The target is the large ribosomal subunit protein uL29 from Planctomycetota.

Target sequence: MTPAEVKKLSIEDLRAEATRLRRDIFELRCRTTSDKIPDNSRIGKSRKDLARVLTEQTARRAATKTAATAAKN

Starting antibody Fv, with heavy (HC) and light (LC) chains each numbered sequentially: VH: DVKLVESGGGLVKLGGSLKLSCAASGFNFESYSMSWVRQTPEKRLELVAVIREHTGLTYYPDTVKGRFTISRDNAQNTLYLQMSSLKSEDTALYYCARISVRHSYAIDYWGQGTTLTVSS VL: DVVMTQTPLSLPVSLGDQASISCRSSQSMLNSDGYNFLHWYLQKPGQSPKLLIYKISNRFSGVPDRFSGSGSGTDFTLKISRVEAEDLGVYFCSQVVGDDTTFGGGTKLEIK

Backbone model:
Amino acid sequence: MTPAEVKKLSIEDLRAEATRLRRDIFELRCRTTSDKIPDNSRIGKSRKDLARVLTEQTARRAATKTAATAAKN
Amino acid sequence: DVKLVESGGGLVKLGGSLKLSCAASGFNFESYSMSWVRQTPEKRLELVAVIREHTGLTYYPDTVKGRFTISRDNAQNTLYLQMSSLKSEDTALYYCARISVRHSYAIDYWGQGTTLTVSS
Amino acid sequence: DVVMTQTPLSLPVSLGDQASISCRSSQSMLNSDGYNFLHWYLQKPGQSPKLLIYKISNRFSGVPDRFSGSGSGTDFTLKISRVEAEDLGVYFCSQVVGDDTTFGGGTKLEIK
Repeated sequence: MTPAEVKKLSIEDLRAEATRLRRDIFELRCRTTSDKIPDNSRIGKSRKDLARVLTEQTARRAATKTAATAAKN
Repeated sequence: DVKLVESGGGLVKLGGSLKLSCAASGFNFESYSMSWVRQTPEKRLELVAVIREHTGLTYYPDTVKGRFTISRDNAQNTLYLQMSSLKSEDTALYYCARISVRHSYAIDYWGQGTTLTVSS
Repeated sequence: DVVMTQTPLSLPVSLGDQASISCRSSQSMLNSDGYNFLHWYLQKPGQSPKLLIYKISNRFSGVPDRFSGSGSGTDFTLKISRVEAEDLGVYFCSQVVGDDTTFGGGTKLEIK
């Protein structure tokens, strides 16, 4: 998922996607150890998607803090 | 244009096996979770299987777990459903379906379906 | 297991009428930890289902504004403000819980 696509997600979708990606990465690591299958590229792609989602969550928290500060002033 | 075209349906005897295919085009196939959904003769819709985009992790409801296998070939933009130990309850129209994260994991595109009939 | 119950099973209307379709889930919507989303699909005669409303109230691309969705918890409603002939078909609700999707039994919208 590109950064532009991530920006179109709702805050609820971002939370759900982060949860899903964390669970997928964890499960795939368990299967790699058990099945001895080299799948680092699959984990790596999922980690990149997770990083994009987490970056957008951080950006929205920062925007919320800025709006709240402006409203108090 | 997003297109999903299913094939491989047919008439199969009880306990038999069949493999369905879905040719995908018009989108970056490897970036989407894909699914199979079936419509019974009573017109009920039932999820059959899900396969995750990059990881290839799978989900099956209990009704088909152990009998059906979803797989994907990202180089060929093709989704598969291998069905075995077929029962009369498996008679249905089988849809290839794309899962959209942007639409809160809704199915945003469906194929036209391919029919499986399980006979005694 | 989630059970989705739709009422009515059949809804005869005249063109221009308002229509209302109910969907009840056996499992309440969850927050982001177990993501739980409610969607509506329309299957027109002879066609595959198409996404109509996602996440309770959001219209999919190309869906007219006469369609609206509402609800919370376990009770959800799809409304059509003025039924047109192209709206005929079977309406399905669905709920996504984790990796699973469950569909309602469908409501057939038909002309009197």

Every structure and binding effect here is a model's prediction, plausible perhaps, but never measured.

What happens when HC H54W and HC V101R go in together? HC His54 rests against the target's Lys45, and HC Val101 against its Met1, Leu9 and Glu17. Predicted affinity hardly moves. The tryptophan keeps Lys45, while the arginine keeps Met1 and Glu17 but loses Leu9. The extra bulk seems to buy little, though the two effects can't be separated.

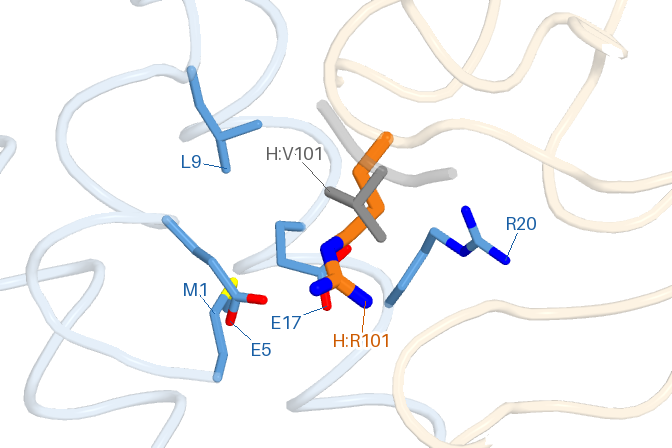
HC V101R near target Met1, Glu5, Leu9, Glu17 and Arg20, with the old side chain gray, the new one orange and the target blue. Only one of the repeated predictions is pictured each time, with dashes for its possible hydrogen bonds; some don't hold up in repeat predictions, and the text doesn't count them.

How about HC H54Y alone, putting tyrosine in place of the histidine beside the target's Lys45? It scores level with the parent. Tyrosine lies against the same lysine, which suggests that this contact isn't fussy about which ring supplies it.

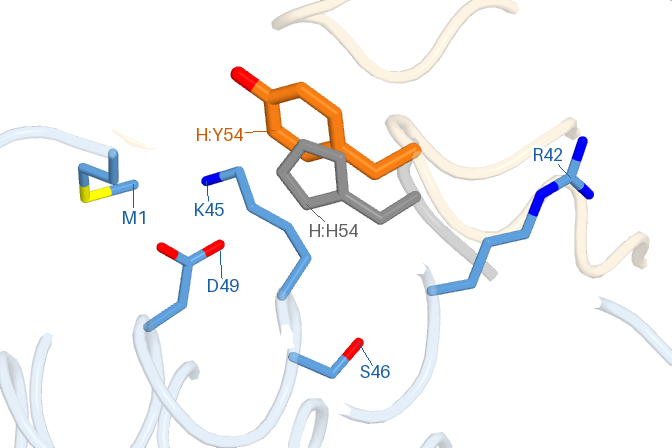
HC H54Y with target Met1, Arg42, Lys45, Ser46 and Asp49.

What does HC R52H do? In CDR-H2, Arg52 forms a salt bridge with the target's Asp24 but also presses against its Arg20. Predicted affinity rises, and this becomes the parent. Histidine hydrogen-bonds to Asp24, as HC Thr55 now does too. A shorter, mostly neutral side chain probably helps by keeping a polar link without holding two positive charges together.

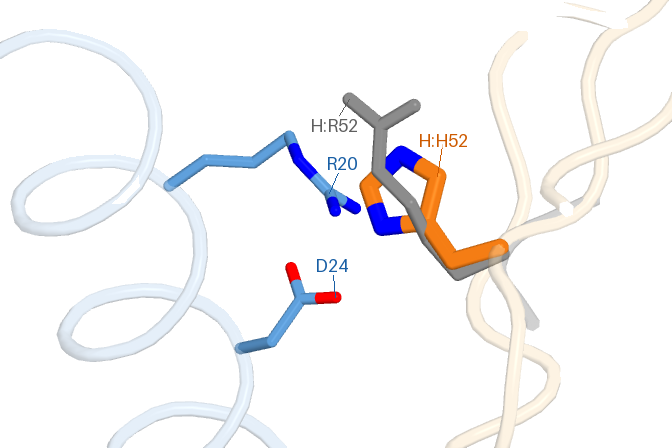
HC R52H with target Arg20 and Asp24.

Next, what comes of LC Y35W? This CDR-L1 tyrosine only grazes the target's Glu12, Ala16 and Thr19. The prediction is essentially unchanged, so tyrosine stays. Tryptophan settles against Ala16 and Arg20 and hydrogen-bonds to the Ala16 backbone; the contacts don't explain why that brings no gain.

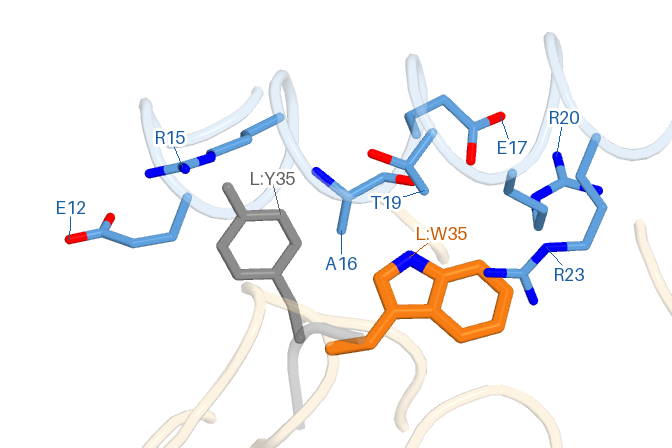
LC Y35W with target Glu12, Arg15, Ala16, Glu17, Thr19, Arg20 and Arg23.

What if LC K55D reverses a charge in CDR-L2? Lys55 hydrogen-bonds to the target's Ser10 and makes a salt bridge with its Glu12. Predicted affinity falls sharply. The model can no longer place the antibody reliably, so there are no new contacts to read. Presumably aspartate both breaks the bridge and repels Glu12.

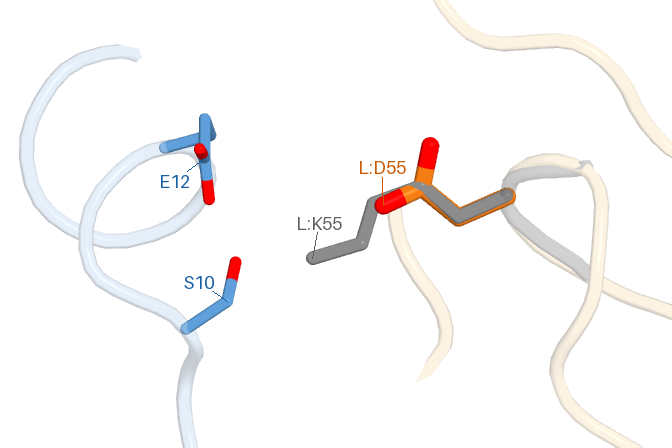
LC K55D, laid onto the parent's pose, with target Ser10 and Glu12.

How does HC S104D fare? This CDR-H3 serine hydrogen-bonds to the target's Asp13. The variant scores below the parent. It docks in a different pose, with the new aspartate forming a salt bridge to the target's Arg15. An acid is likely a poor neighbor for Asp13, and the new pairing apparently doesn't repay the move.

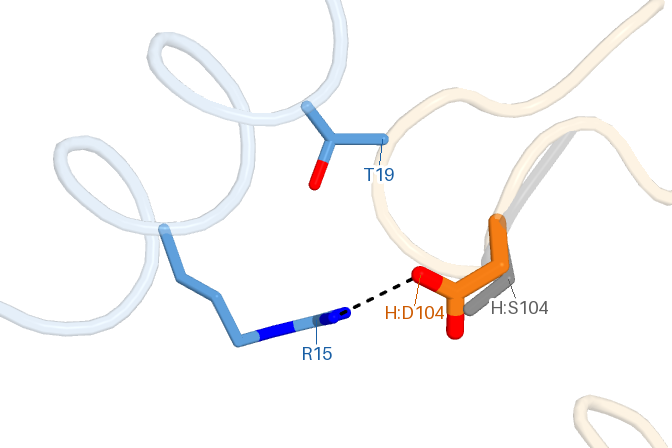
HC S104D with target Arg15 and Thr19, the parent laid onto the new pose.

What is the effect of HC R102N? Also in CDR-H3, Arg102 leans on the target's Lys8 and Leu9, close to the lysine's like charge. Predicted affinity falls. Asparagine merely brushes Met1, Glu5 and Leu9, and HC Leu57 loses its contact with the target's Glu27. The arginine's long carbon chain may have provided packing that a short polar residue cannot.

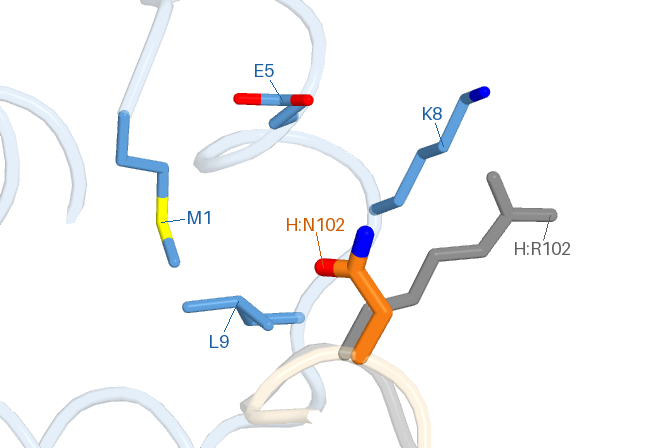
HC R102N with target Met1, Glu5, Lys8 and Leu9.

And HC R102L, paired with HC G56A? The arginine still lies against the target's Lys8 and Leu9, while Gly56 has no consistent partner. This pair scores above the parent, and both mutations carry forward. Leucine nestles against Lys8, alanine just reaches the target's Arg42, and LC Lys55 adds a salt bridge to its Asp13. Leucine plausibly offers packing without repulsion, but this step alone can't assign the credit.

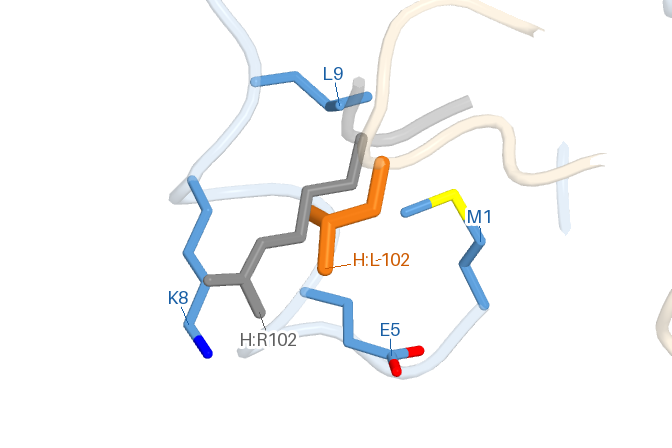
HC R102L with target Met1, Glu5, Lys8 and Leu9.

Where do HC L57R and HC V101Y take the design? HC Leu57 covers the target's Asp24, Glu27 and Arg31, and HC Val101 its Met1, Leu9 and Glu17. Predicted affinity drops a long way. The arginine bridges to Asp24 but nears the target's positive Arg23, while the tyrosine gives up Leu9 and Glu17 for a hydrogen bond to Glu5. HC His52 and HC Thr55 both lose their hydrogen bonds to Asp24. The larger residues may disrupt a snug fit, though neither can be blamed individually.

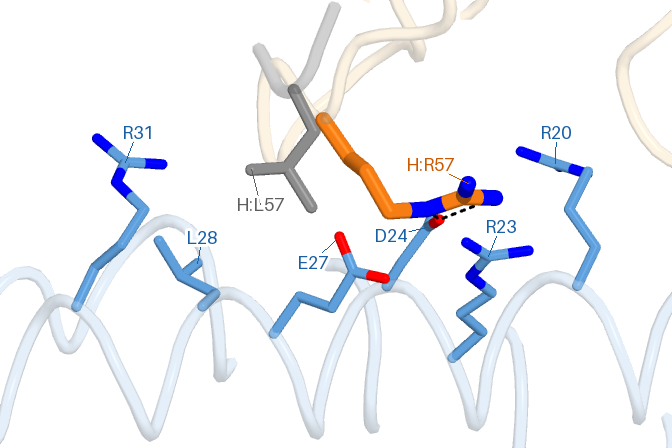
HC L57R with target Arg20, Arg23, Asp24, Glu27, Leu28 and Arg31.

What about HC S33D, in CDR-H1? The serine makes only glancing contact with the target's Arg20. The variant scores far below the parent, with no dependable docking arrangement. An acid near arginine looks attractive on paper, and the contacts don't explain the result. Perhaps there is too little room or water here for a charged group.

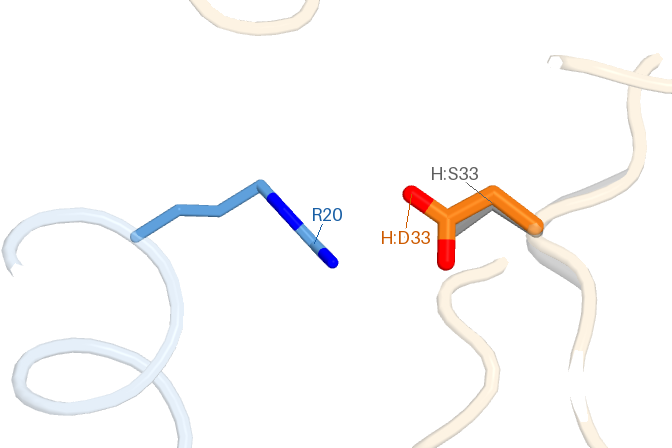
HC S33D, laid onto the parent's pose, with target Arg20.

How does the interface respond to HC E53Y? This CDR-H2 glutamate has a salt bridge with the target's Arg20 but sits near its acidic Glu17 and Asp49. Predicted affinity goes up, giving a new parent. Tyrosine fits against Met1, Glu17 and Asp49 and hydrogen-bonds to Glu17. Nearby, HC His52 shifts its contact from the target's Asp24 to Arg20. Shedding repulsion while filling the space probably outweighs the lost bridge.

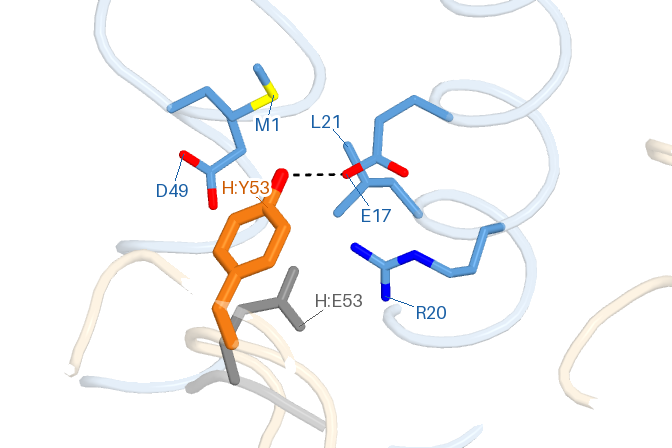
HC E53Y with target Met1, Glu17, Arg20, Leu21 and Asp49.

What follows when HC Y53G removes that ring from the target's Met1, Glu17 and Asp49? There is a steep fall in predicted affinity. Glycine makes no lasting contact, and the losses spread: HC His54 drops a hydrogen bond to the target's Asp49, and LC Asp99 a salt bridge to its Arg23. Being uncharged is evidently not enough; the ring itself seems to support the interface.

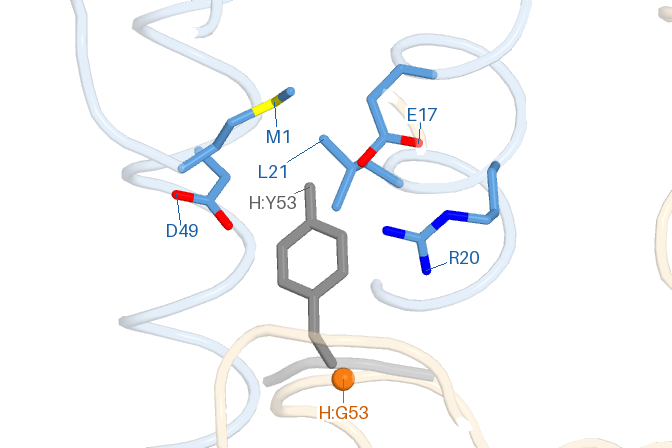
HC Y53G with target Met1, Glu17, Arg20, Leu21 and Asp49.

And if HC Y53R offers a positive charge where tyrosine meets the target's Met1, Glu17 and Asp49? The design scores below the parent. Arginine keeps Met1 and forms salt bridges with both acids, but it lies close to the target's Arg20, and HC Leu102 slips off Lys8 and Leu9. In this mixed patch either charge finds an unwelcome neighbor, which may be why a neutral ring does better.

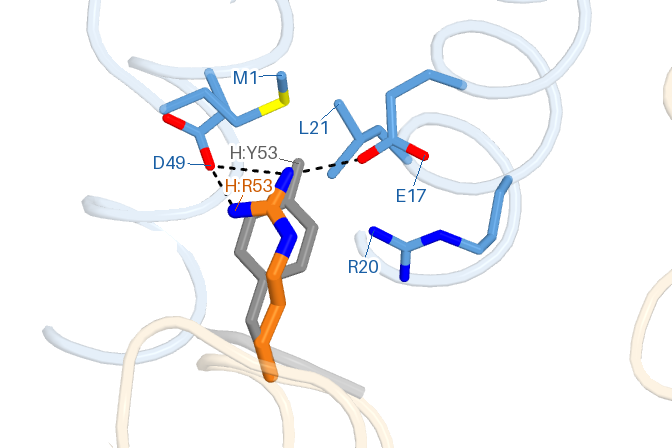
HC Y53R with target Met1, Glu17, Arg20, Leu21 and Asp49.

What does HC A56G change? The alanine now sits against the target's Arg42. Predicted affinity holds about steady, and the parent keeps alanine. Glycine only skims Arg42, so the methyl group appears dispensable. That points to HC R102L as the likely source of the pair's earlier gain.

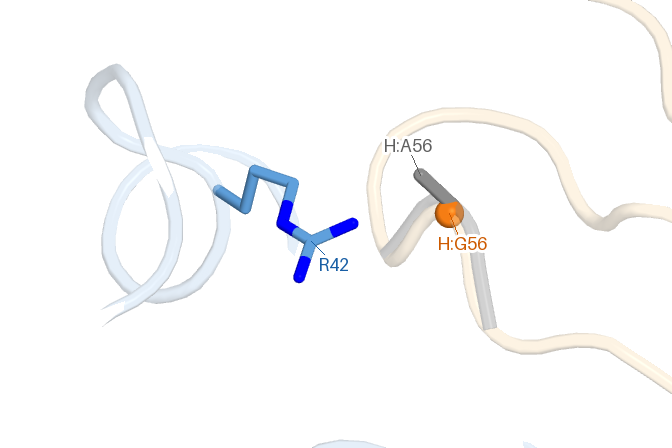
HC A56G with target Arg42.

How does LC D99F play out? This CDR-L3 aspartate forms a salt bridge with the target's Arg23. The variant scores well below the parent, a large loss. Phenylalanine lies against Arg20 and Arg23, and HC His52 gains hydrogen bonds to the target's Arg20 and Asp24. Those additions apparently can't replace the charge pairing.

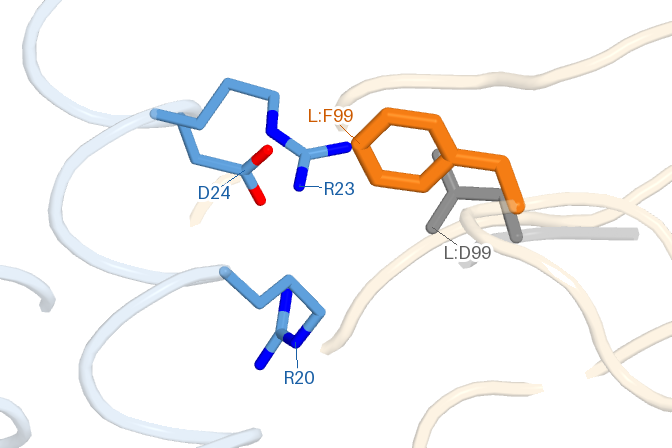
LC D99F with target Arg20, Arg23 and Asp24.

The best design overall carries HC R52H, E53Y, G56A and R102L, with the LC unchanged. It scores far above the starting antibody, and its interface is predicted with confidence.

Final sequence: VH: DVKLVESGGGLVKLGGSLKLSCAASGFNFESYSMSWVRQTPEKRLELVAVIHYHTALTYYPDTVKGRFTISRDNAQNTLYLQMSSLKSEDTALYYCARISVLHSYAIDYWGQGTTLTVSS VL: DVVMTQTPLSLPVSLGDQASISCRSSQSMLNSDGYNFLHWYLQKPGQSPKLLIYKISNRFSGVPDRFSGSGSGTDFTLKISRVEAEDLGVYFCSQVVGDDTTFGGGTKLEIK

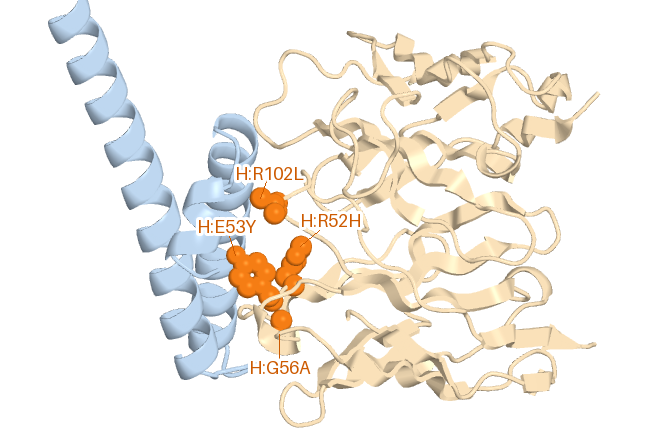
The whole final complex, with the target pale blue, the binder pale orange and the side chains that differ from the start as orange spheres.

So what does this largely helical, heavily charged target want? Where its charges are mixed, the predictions favor neutral side chains that still make contact: histidine at HC 52 beside the target's Arg20, and tyrosine at HC 53 across its Met1, Glu17 and Asp49. At HC 102 they favor a nonpolar leucine against the target's Lys8 and Leu9. They also favor keeping charged partners in place on the light chain, with LC Lys55 facing the target's Glu12 and LC Asp99 its Arg23.

Around these, HC Ser104 and HC Tyr105 hydrogen-bond to the target's Asp13 and Glu17, respectively, and HC Thr55 to its Asp24, while HC Leu57 and HC Val101 supply nonpolar packing. HC 54 and LC 35 tolerate the other aromatic rings tried, and HC 56 takes glycine or alanine.

The predictions argue against aspartate at HC 33, HC 104 or LC 55, against glycine or a charge at HC 53, and against asparagine at HC 102. They also disfavor phenylalanine at LC 99, and arginine at HC 57 combined with tyrosine at HC 101. Throughout, a new salt bridge is no guarantee of higher predicted affinity, so check which other charges the side chain would sit beside.